Designing a minibinder against a STAS domain from Desulfobacterales

A methionine stood out at this site: on a helix of the target, a STAS domain-containing protein from Desulfobacterales, it met side chains from two helices of a 65-residue minibinder. All structures and binding effects described here were computed, not measured.

Target sequence: MAKARKNPSKKVIKPGQEIISSRADNLRKALYKTSEEGVKDLFLDFAEVKTVDPVGLAVIIAAHNTLKNAGGKLTLINVSDEFFNLFRTMQLDRHVELQQIAKTPSR

Starting binder: SARGALFDLDDDELLELYEEQKKILEELEEEQKKSDDEEAKKKRKKKIEFIKKVVEYIEEYVLKQ

Predicted starting complex, target first:
């Protein structure tokens, strides 16, 4: 059985609990590195995210633009109801794809 | 500082975001004035505060240049 832990054209990044200015460099570096690796489908996993500030949001939007210009796509996944509502209010779905946290039954 | 060249804070995207957020802020402030639901007002206030900071960031970072 092949261990398909990683598809080179797809990658998931887990930013941790805070997407804020003090951590923006680490996120920016991770996103930049995905561009070097030829990643086309980048997923930013919001499952553990508790806080986002304006600088962190700007990094996400800039990464979206960079990926789109390179023929890729950024998707925010596992976005909590609170963040999903906020981001939809801000019309961020015009810029990045948003997927609300999935309620996965045991099937 | 590590304002990376990669992000350049893409002017077109940030400017579009800025104008969108200013319009959204106006709409939210109007809703706040009409609302009698204290729980909804509290949640909307949090959104307003966040969006104001986004606008302030864009004004200070992008437009001050």
């Amino acid at each position: 059985m092949a261990k398909a832990r990683k598809n080179p054209s797809k990658k998931v990044i887990k930013p941790g609990q805070e997407i804020i200015s003090s951590r923006a460099d680490n996120l920016r570096k991770a996103l930049y590195k995905t561009s070097e690796e030829g990643v086309k489908d980048l997923f930013l996993d919001f499952a553990e995210v508790k806080t986002v500030d304006p600088v962190g949001l700007a990094v996400i939007i800039a990464a979206h633009n960079t990926l789109k210009n390179a023929g890729g796509k950024l998707t925010l996944i596992n976005v909590s109801d609170e963040f999903f509502n906020l981001f939809r209010t801000m019309q961020l779905d015009r810029h990045v794809e948003l997927q609300q946290i999935a309620k996965t039954p045991s099937r | 500082s590590a304002r990376g060249a990669l992000f350049d804070l893409d002017d077109d995207e940030l400017l579009e975001l800025y104008e969108e957020q200013k319009k959204i802020l106006e709409e939210l402030e109007e809703e706040q004035k009409k609302s009698d639901d204290e729980e909804a007002k509290k949640k909307r206030k949090k959104k307003i505060e966040f969006i104001k900071k986004v606008v302030e960031y864009i004004e200070e970072y992008v437009l001050k240049q």

That methionine was the target's Met90. Nearby, the target's Pro54, Leu57, Ala58, Ile61 and Leu86 formed a greasy surface, bordered by the polar Arg28, Asn65, Arg94 and His95. Every replacement was made in the binder, and each mutant was compared with the working design, the best one so far.

1. With D8E, in the first helix, predicted binding was stronger. Asp8 had made no steady contact, whereas Glu8 formed a salt bridge with the target's Arg28. The extra methylene probably brought the same negative charge within reach, although other contacts also shifted. This mutant became the working design.

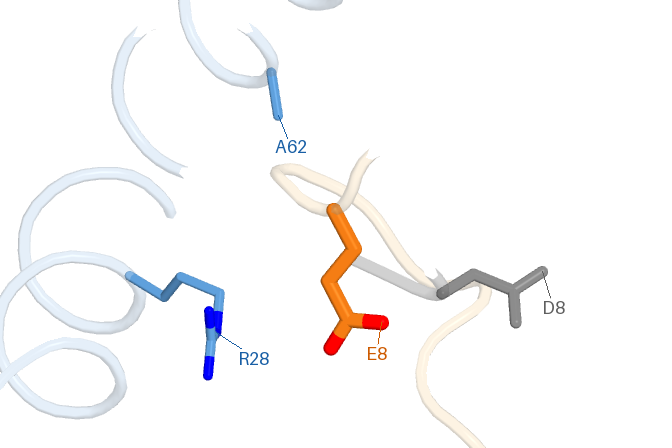
D8E near the target's Arg28 and Ala62, with the old binder laid onto the new pose; the old side chain is gray, the new one orange and target residues blue. Each close-up shows one of several predicted models, with close polar atoms joined by dashes; the text goes by what most predictions agree on, which may be fewer bonds.

2. K47S and F50L, both in the third helix, came out behind in the prediction. Lys47 had lain against the target's Asn85, Leu86 and Thr89, hydrogen-bonding to Thr89; serine only touched Thr89. Leu50 kept the target's Leu86 and Met90 but lost Val52 and Leu57. Either smaller side chain could have loosened the fit.

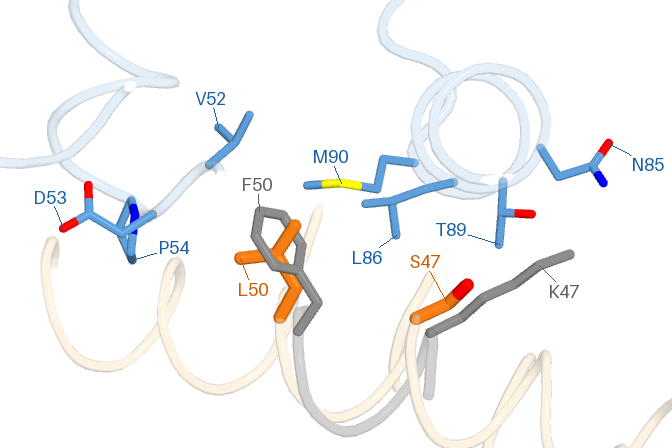
K47S and F50L with the target's Val52, Asp53, Pro54, Asn85, Leu86, Thr89 and Met90.

3. The next mutant combined L9M, E13F and K64N, and predicted affinity rose. In the second helix, Glu13 had hydrogen-bonded to the target's Asn65; Phe13 instead spread across Ile61, His64, Asn65 and His95. The loop residue Met9 kept leucine's partners, the target's Ala58, Ile61 and Ala62, while binder position 64 remained off the interface. The ring's broader coverage is a plausible explanation, though it was not tested alone. All three replacements were carried forward.

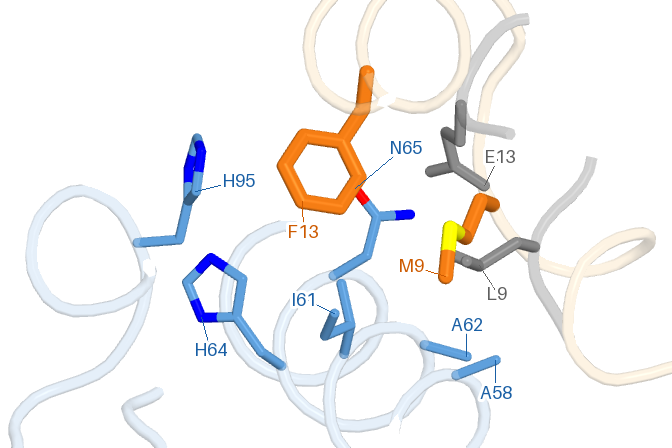
L9M and E13F with the target's Ala58, Ile61, Ala62, His64, Asn65 and His95.

4. F7A with I24V was favored by the calculation. By then Phe7, in the first helix, had no lasting contact, and neither did alanine. Val24, in the second helix, stayed against the target's Thr89 and Gln91 but gave up isoleucine's contact with Met90. The binder's Asp10 gained a hydrogen bond to the target's Asn65, yet the contacts offered no clear explanation. Both replacements entered the working design.

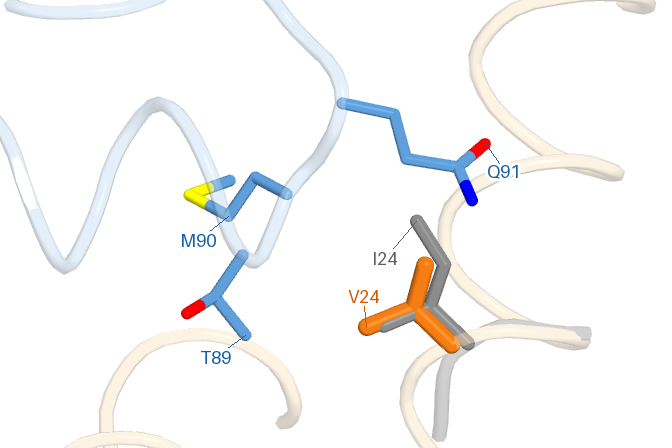
I24V with the target's Thr89, Met90 and Gln91.

5. For F13L and V24Y, predicted binding was much weaker. No reliable pose emerged, so new contacts could not be read. Leucine may have covered less of the target's Ile61, Asn65 and His95 than the ring had, or tyrosine may have been too bulky beside Thr89 and Gln91.

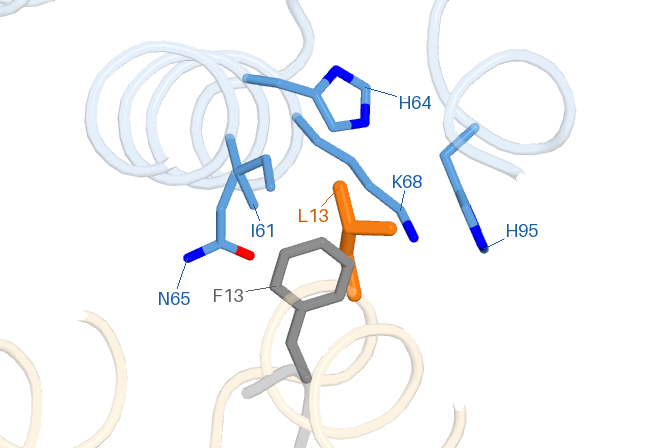
F13L with the target's Ile61, His64, Asn65, Lys68 and His95.

6. D10L, V24Y and K47W together fell far behind in the prediction, and the binder could not be placed with confidence. The loop residue Asp10 had hydrogen-bonded to the target's Asn65 and Asn69, which a leucine side chain cannot do. Tryptophan displaced the flexible lysine that bonded to the target's Asn85 and Thr89. Tyr24 was shared with the previous mutant, making it suspect without isolating it.

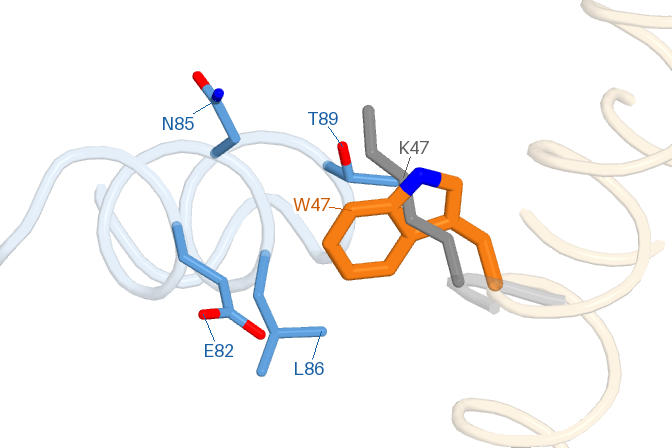
K47W with the target's Glu82, Asn85, Leu86 and Thr89.

7. Predicted affinity fell sharply with F13K and L28R. Lys13 gave up the ring's packing and put a positive charge close to the target's Lys68, while the binder's Asp10 lost hydrogen bonds to Asn65. At binder position 28, in the second helix, arginine touched the target's Thr89 as leucine had. Lost packing and repulsion at position 13 seemed the likelier cause.

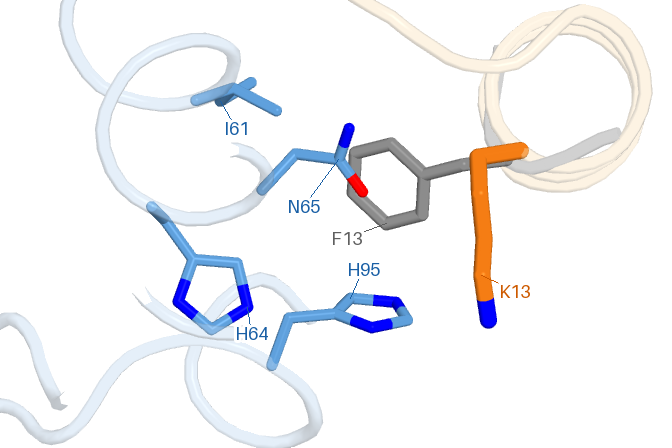
F13K with the target's Ile61, His64, Asn65 and His95.

8. A5P, E8Y and F50E were strongly disfavored by the calculation. Phe50 had covered the target's Asp53, Pro54, Leu57, Leu86 and Met90; glutamate retained only Leu86, and a carboxylate is poorly suited to such greasy surroundings. Tyr8 traded the salt bridge with the target's Arg28 for a hydrogen bond. Pro5, in the first helix, touched the target's Val55 and Val59, where alanine had touched Ala58 and Val59. Any of these could have contributed.

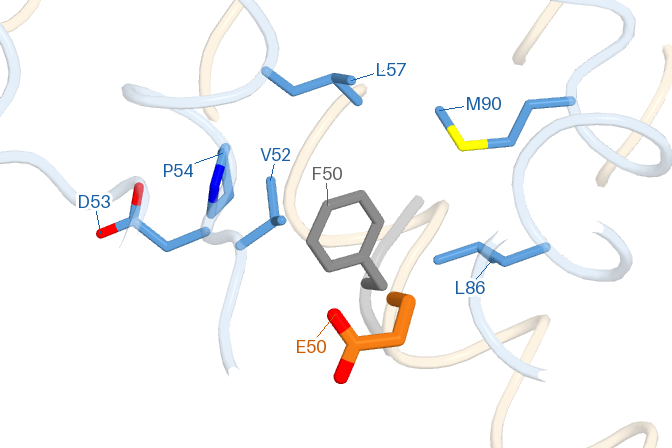
F50E with the target's Val52, Asp53, Pro54, Leu57, Leu86 and Met90.

9. F50L, this time alone, gave weaker predicted binding. Leucine still reached the target's Asp53, Pro54, Leu57 and Leu86, but no longer Met90, and the binder's Met9 and Tyr57 slipped off the target's Ala58. In the second mutant Leu50 had lost different partners, which suggested that leucine was greasy enough but too small to span the whole patch.

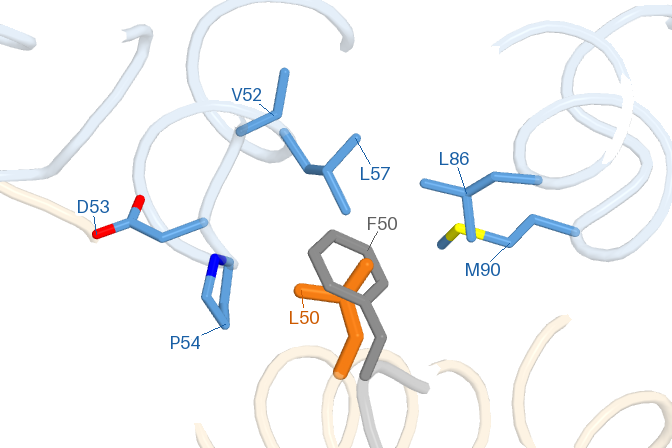
F50L with the target's Val52, Asp53, Pro54, Leu57, Leu86 and Met90.

10. With A5G, E20Y and K53R, predicted affinity dropped steeply. Glu20, in the second helix, had made a salt bridge with the target's Arg94 and a hydrogen bond to His95; tyrosine abandoned both for Gln91. Glycine lost alanine's hold on the target's Ala58 and Val59. Arg53, in the third helix, rested on the target's Pro54, which lysine had only grazed. That gain apparently could not offset the losses.

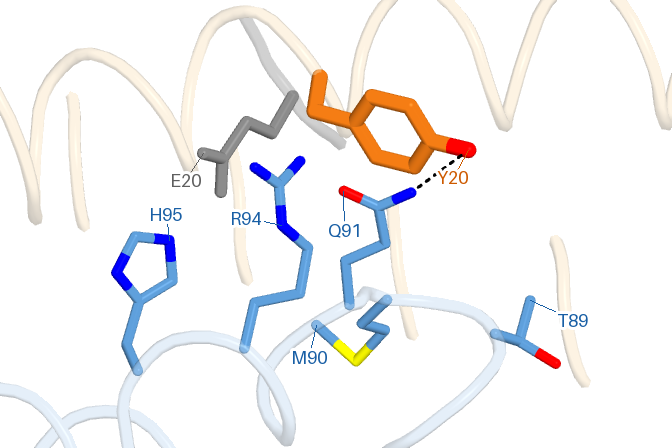
E20Y with the target's Thr89, Met90, Gln91, Arg94 and His95.

11. The pair D10P and K22Y came out behind in the prediction. Asp10 had used both backbone and side chain to bond with the target's Asn65, and had also reached Asn69; proline merely brushed Asn65. Position 22, in the second helix, made no steady contact as lysine or tyrosine, so the missing hydrogen bonds were the more probable cause.

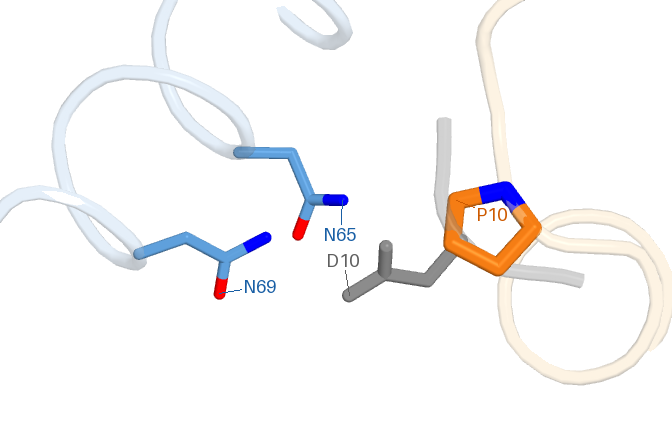
D10P with the target's Asn65 and Asn69.

12. Q21K, F50V and K53E made predicted binding much weaker, leaving no trustworthy pose. Gln21, in the second helix, had lain against the target's Met90 and hydrogen-bonded to its backbone. Lysine may have disturbed that fit, valine offered far less surface than Phe50, and Glu53 reversed a charge near the target's Pro54. Their effects could not be separated.

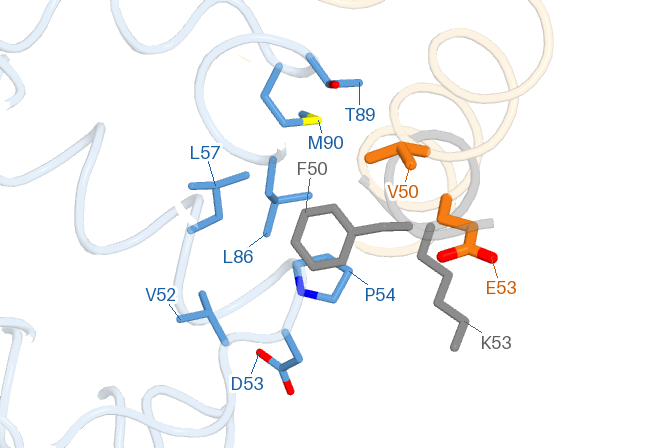
F50V and K53E with the target's Val52, Asp53, Pro54, Leu57, Leu86, Thr89 and Met90.

13. The calculation strongly disfavored the single replacement D10R. Arginine kept a hydrogen bond to the target's Asn69 but lost those to Asn65. Taken with the leucine and proline mutants, this suggested that the loop needed aspartate's short, hydrogen-bond-accepting side chain to engage both asparagines.

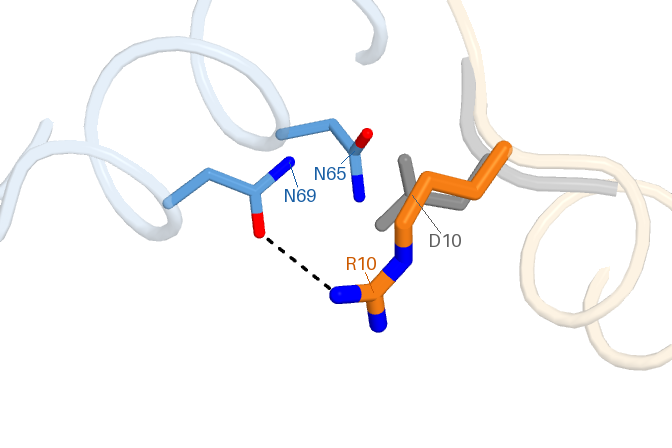
D10R with the target's Asn65 and Asn69.

14. When E16P was paired with Y57F, predicted affinity fell a long way. Glu16 had only skimmed the target's Arg94 and His95, and proline made no steady contact, but it may have distorted the second helix. In the third helix, Phe57 kept the target's Val55 and lost tyrosine's contact with Ala58. The binder's Asp10 also lost bonds to the target's Asn65, hinting at a wider shift.

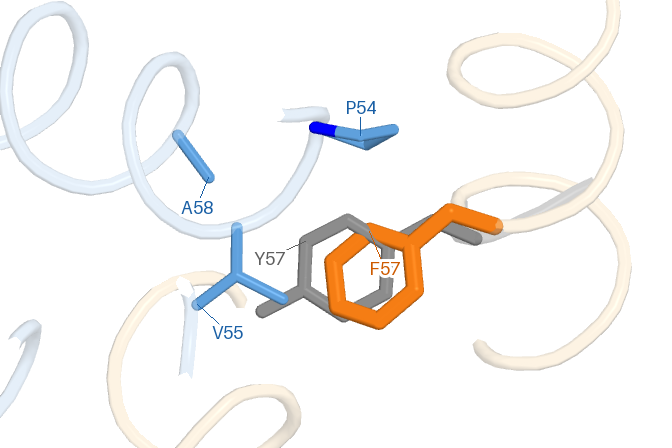
Y57F with the target's Pro54, Val55 and Ala58.

15. L6D, L17R and F50E landed far behind in the prediction, with no dependable pose. Leu6, in the first helix, had just grazed the target's Ala58, but Leu17, in the second, had rested on Ile61, and Phe50 had covered the patch around Met90. Each replacement put a charge beside nonpolar surface, where shedding water would presumably be costly.

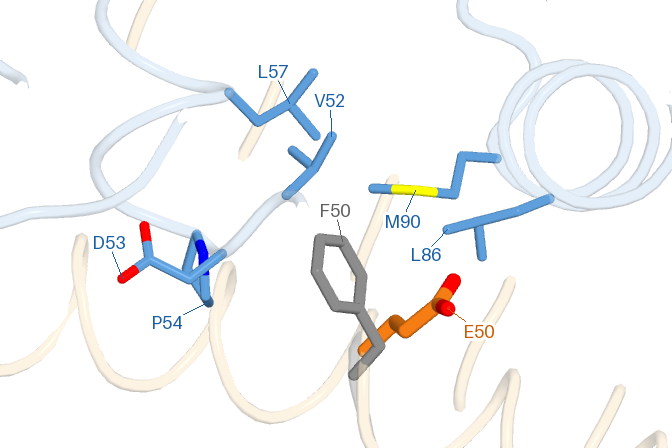
F50E with the target's Val52, Asp53, Pro54, Leu57, Leu86 and Met90, the mutant laid onto the earlier design's pose.

16. A5M on its own gave much weaker predicted binding. Alanine had nestled against the target's Ala58 and Val59, whereas methionine found no steady partner, and the binder's Glu20 lost its salt bridge with the target's Arg94. Since glycine had also lost contact here, the spot probably suited a small side chain, with a methyl group being about enough.

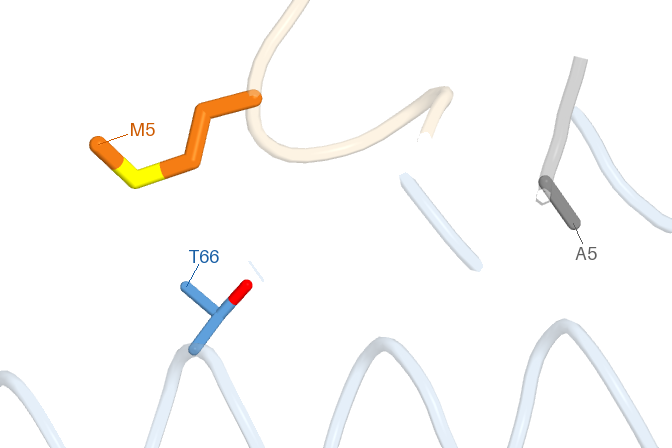
A5M near the target's Thr66, with the old binder laid onto the new pose.

The best design was the fourth mutant, carrying F7A, D8E, L9M, E13F, I24V and K64N. It came out far ahead of the start in the prediction, and its interface was modelled with confidence.

Final binder: SARGALAEMDDDFLLELYEEQKKVLEELEEEQKKSDDEEAKKKRKKKIEFIKKVVEYIEEYVLNQ

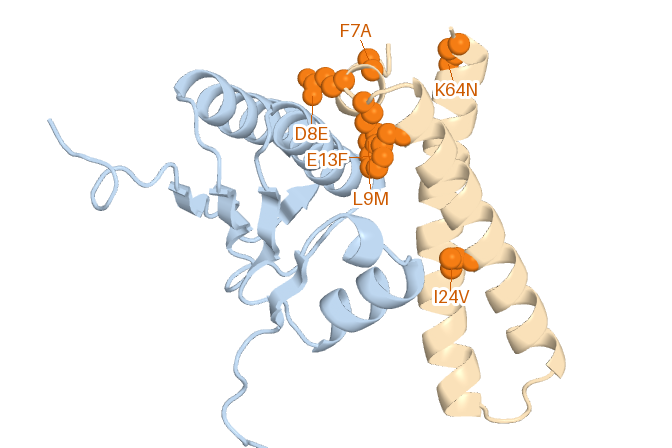
The final complex, with the target pale blue, the binder pale orange and side chains that differ from the start as orange spheres.

For this target, the predictions favored a hydrophobic center with matched polar partners around it. At the center, they favored the binder's Phe50 spanning the target's Pro54, Leu57, Leu86 and Met90, and Phe13 over Ile61, Asn65 and His95, supported by Met9 and Leu17 on Ile61. Compact side chains suited binder position 5, against the target's Ala58 and Val59, and probably position 24, beside Thr89.

Around the edge, the calculation favored Glu8 facing the target's Arg28 and Asp10 bonding to Asn65 and Asn69. With less direct evidence, it supported keeping Glu20 opposite the target's Arg94, Gln21 on the Met90 backbone and Lys47 along Asn85 and Thr89. The predictions argued against shrinking Phe50, replacing Asp10 or lengthening Ala5. From combined mutants, they also warned against charges on the greasy surface, a positive charge near the target's Lys68, bulk at binder position 24 and proline within the second helix.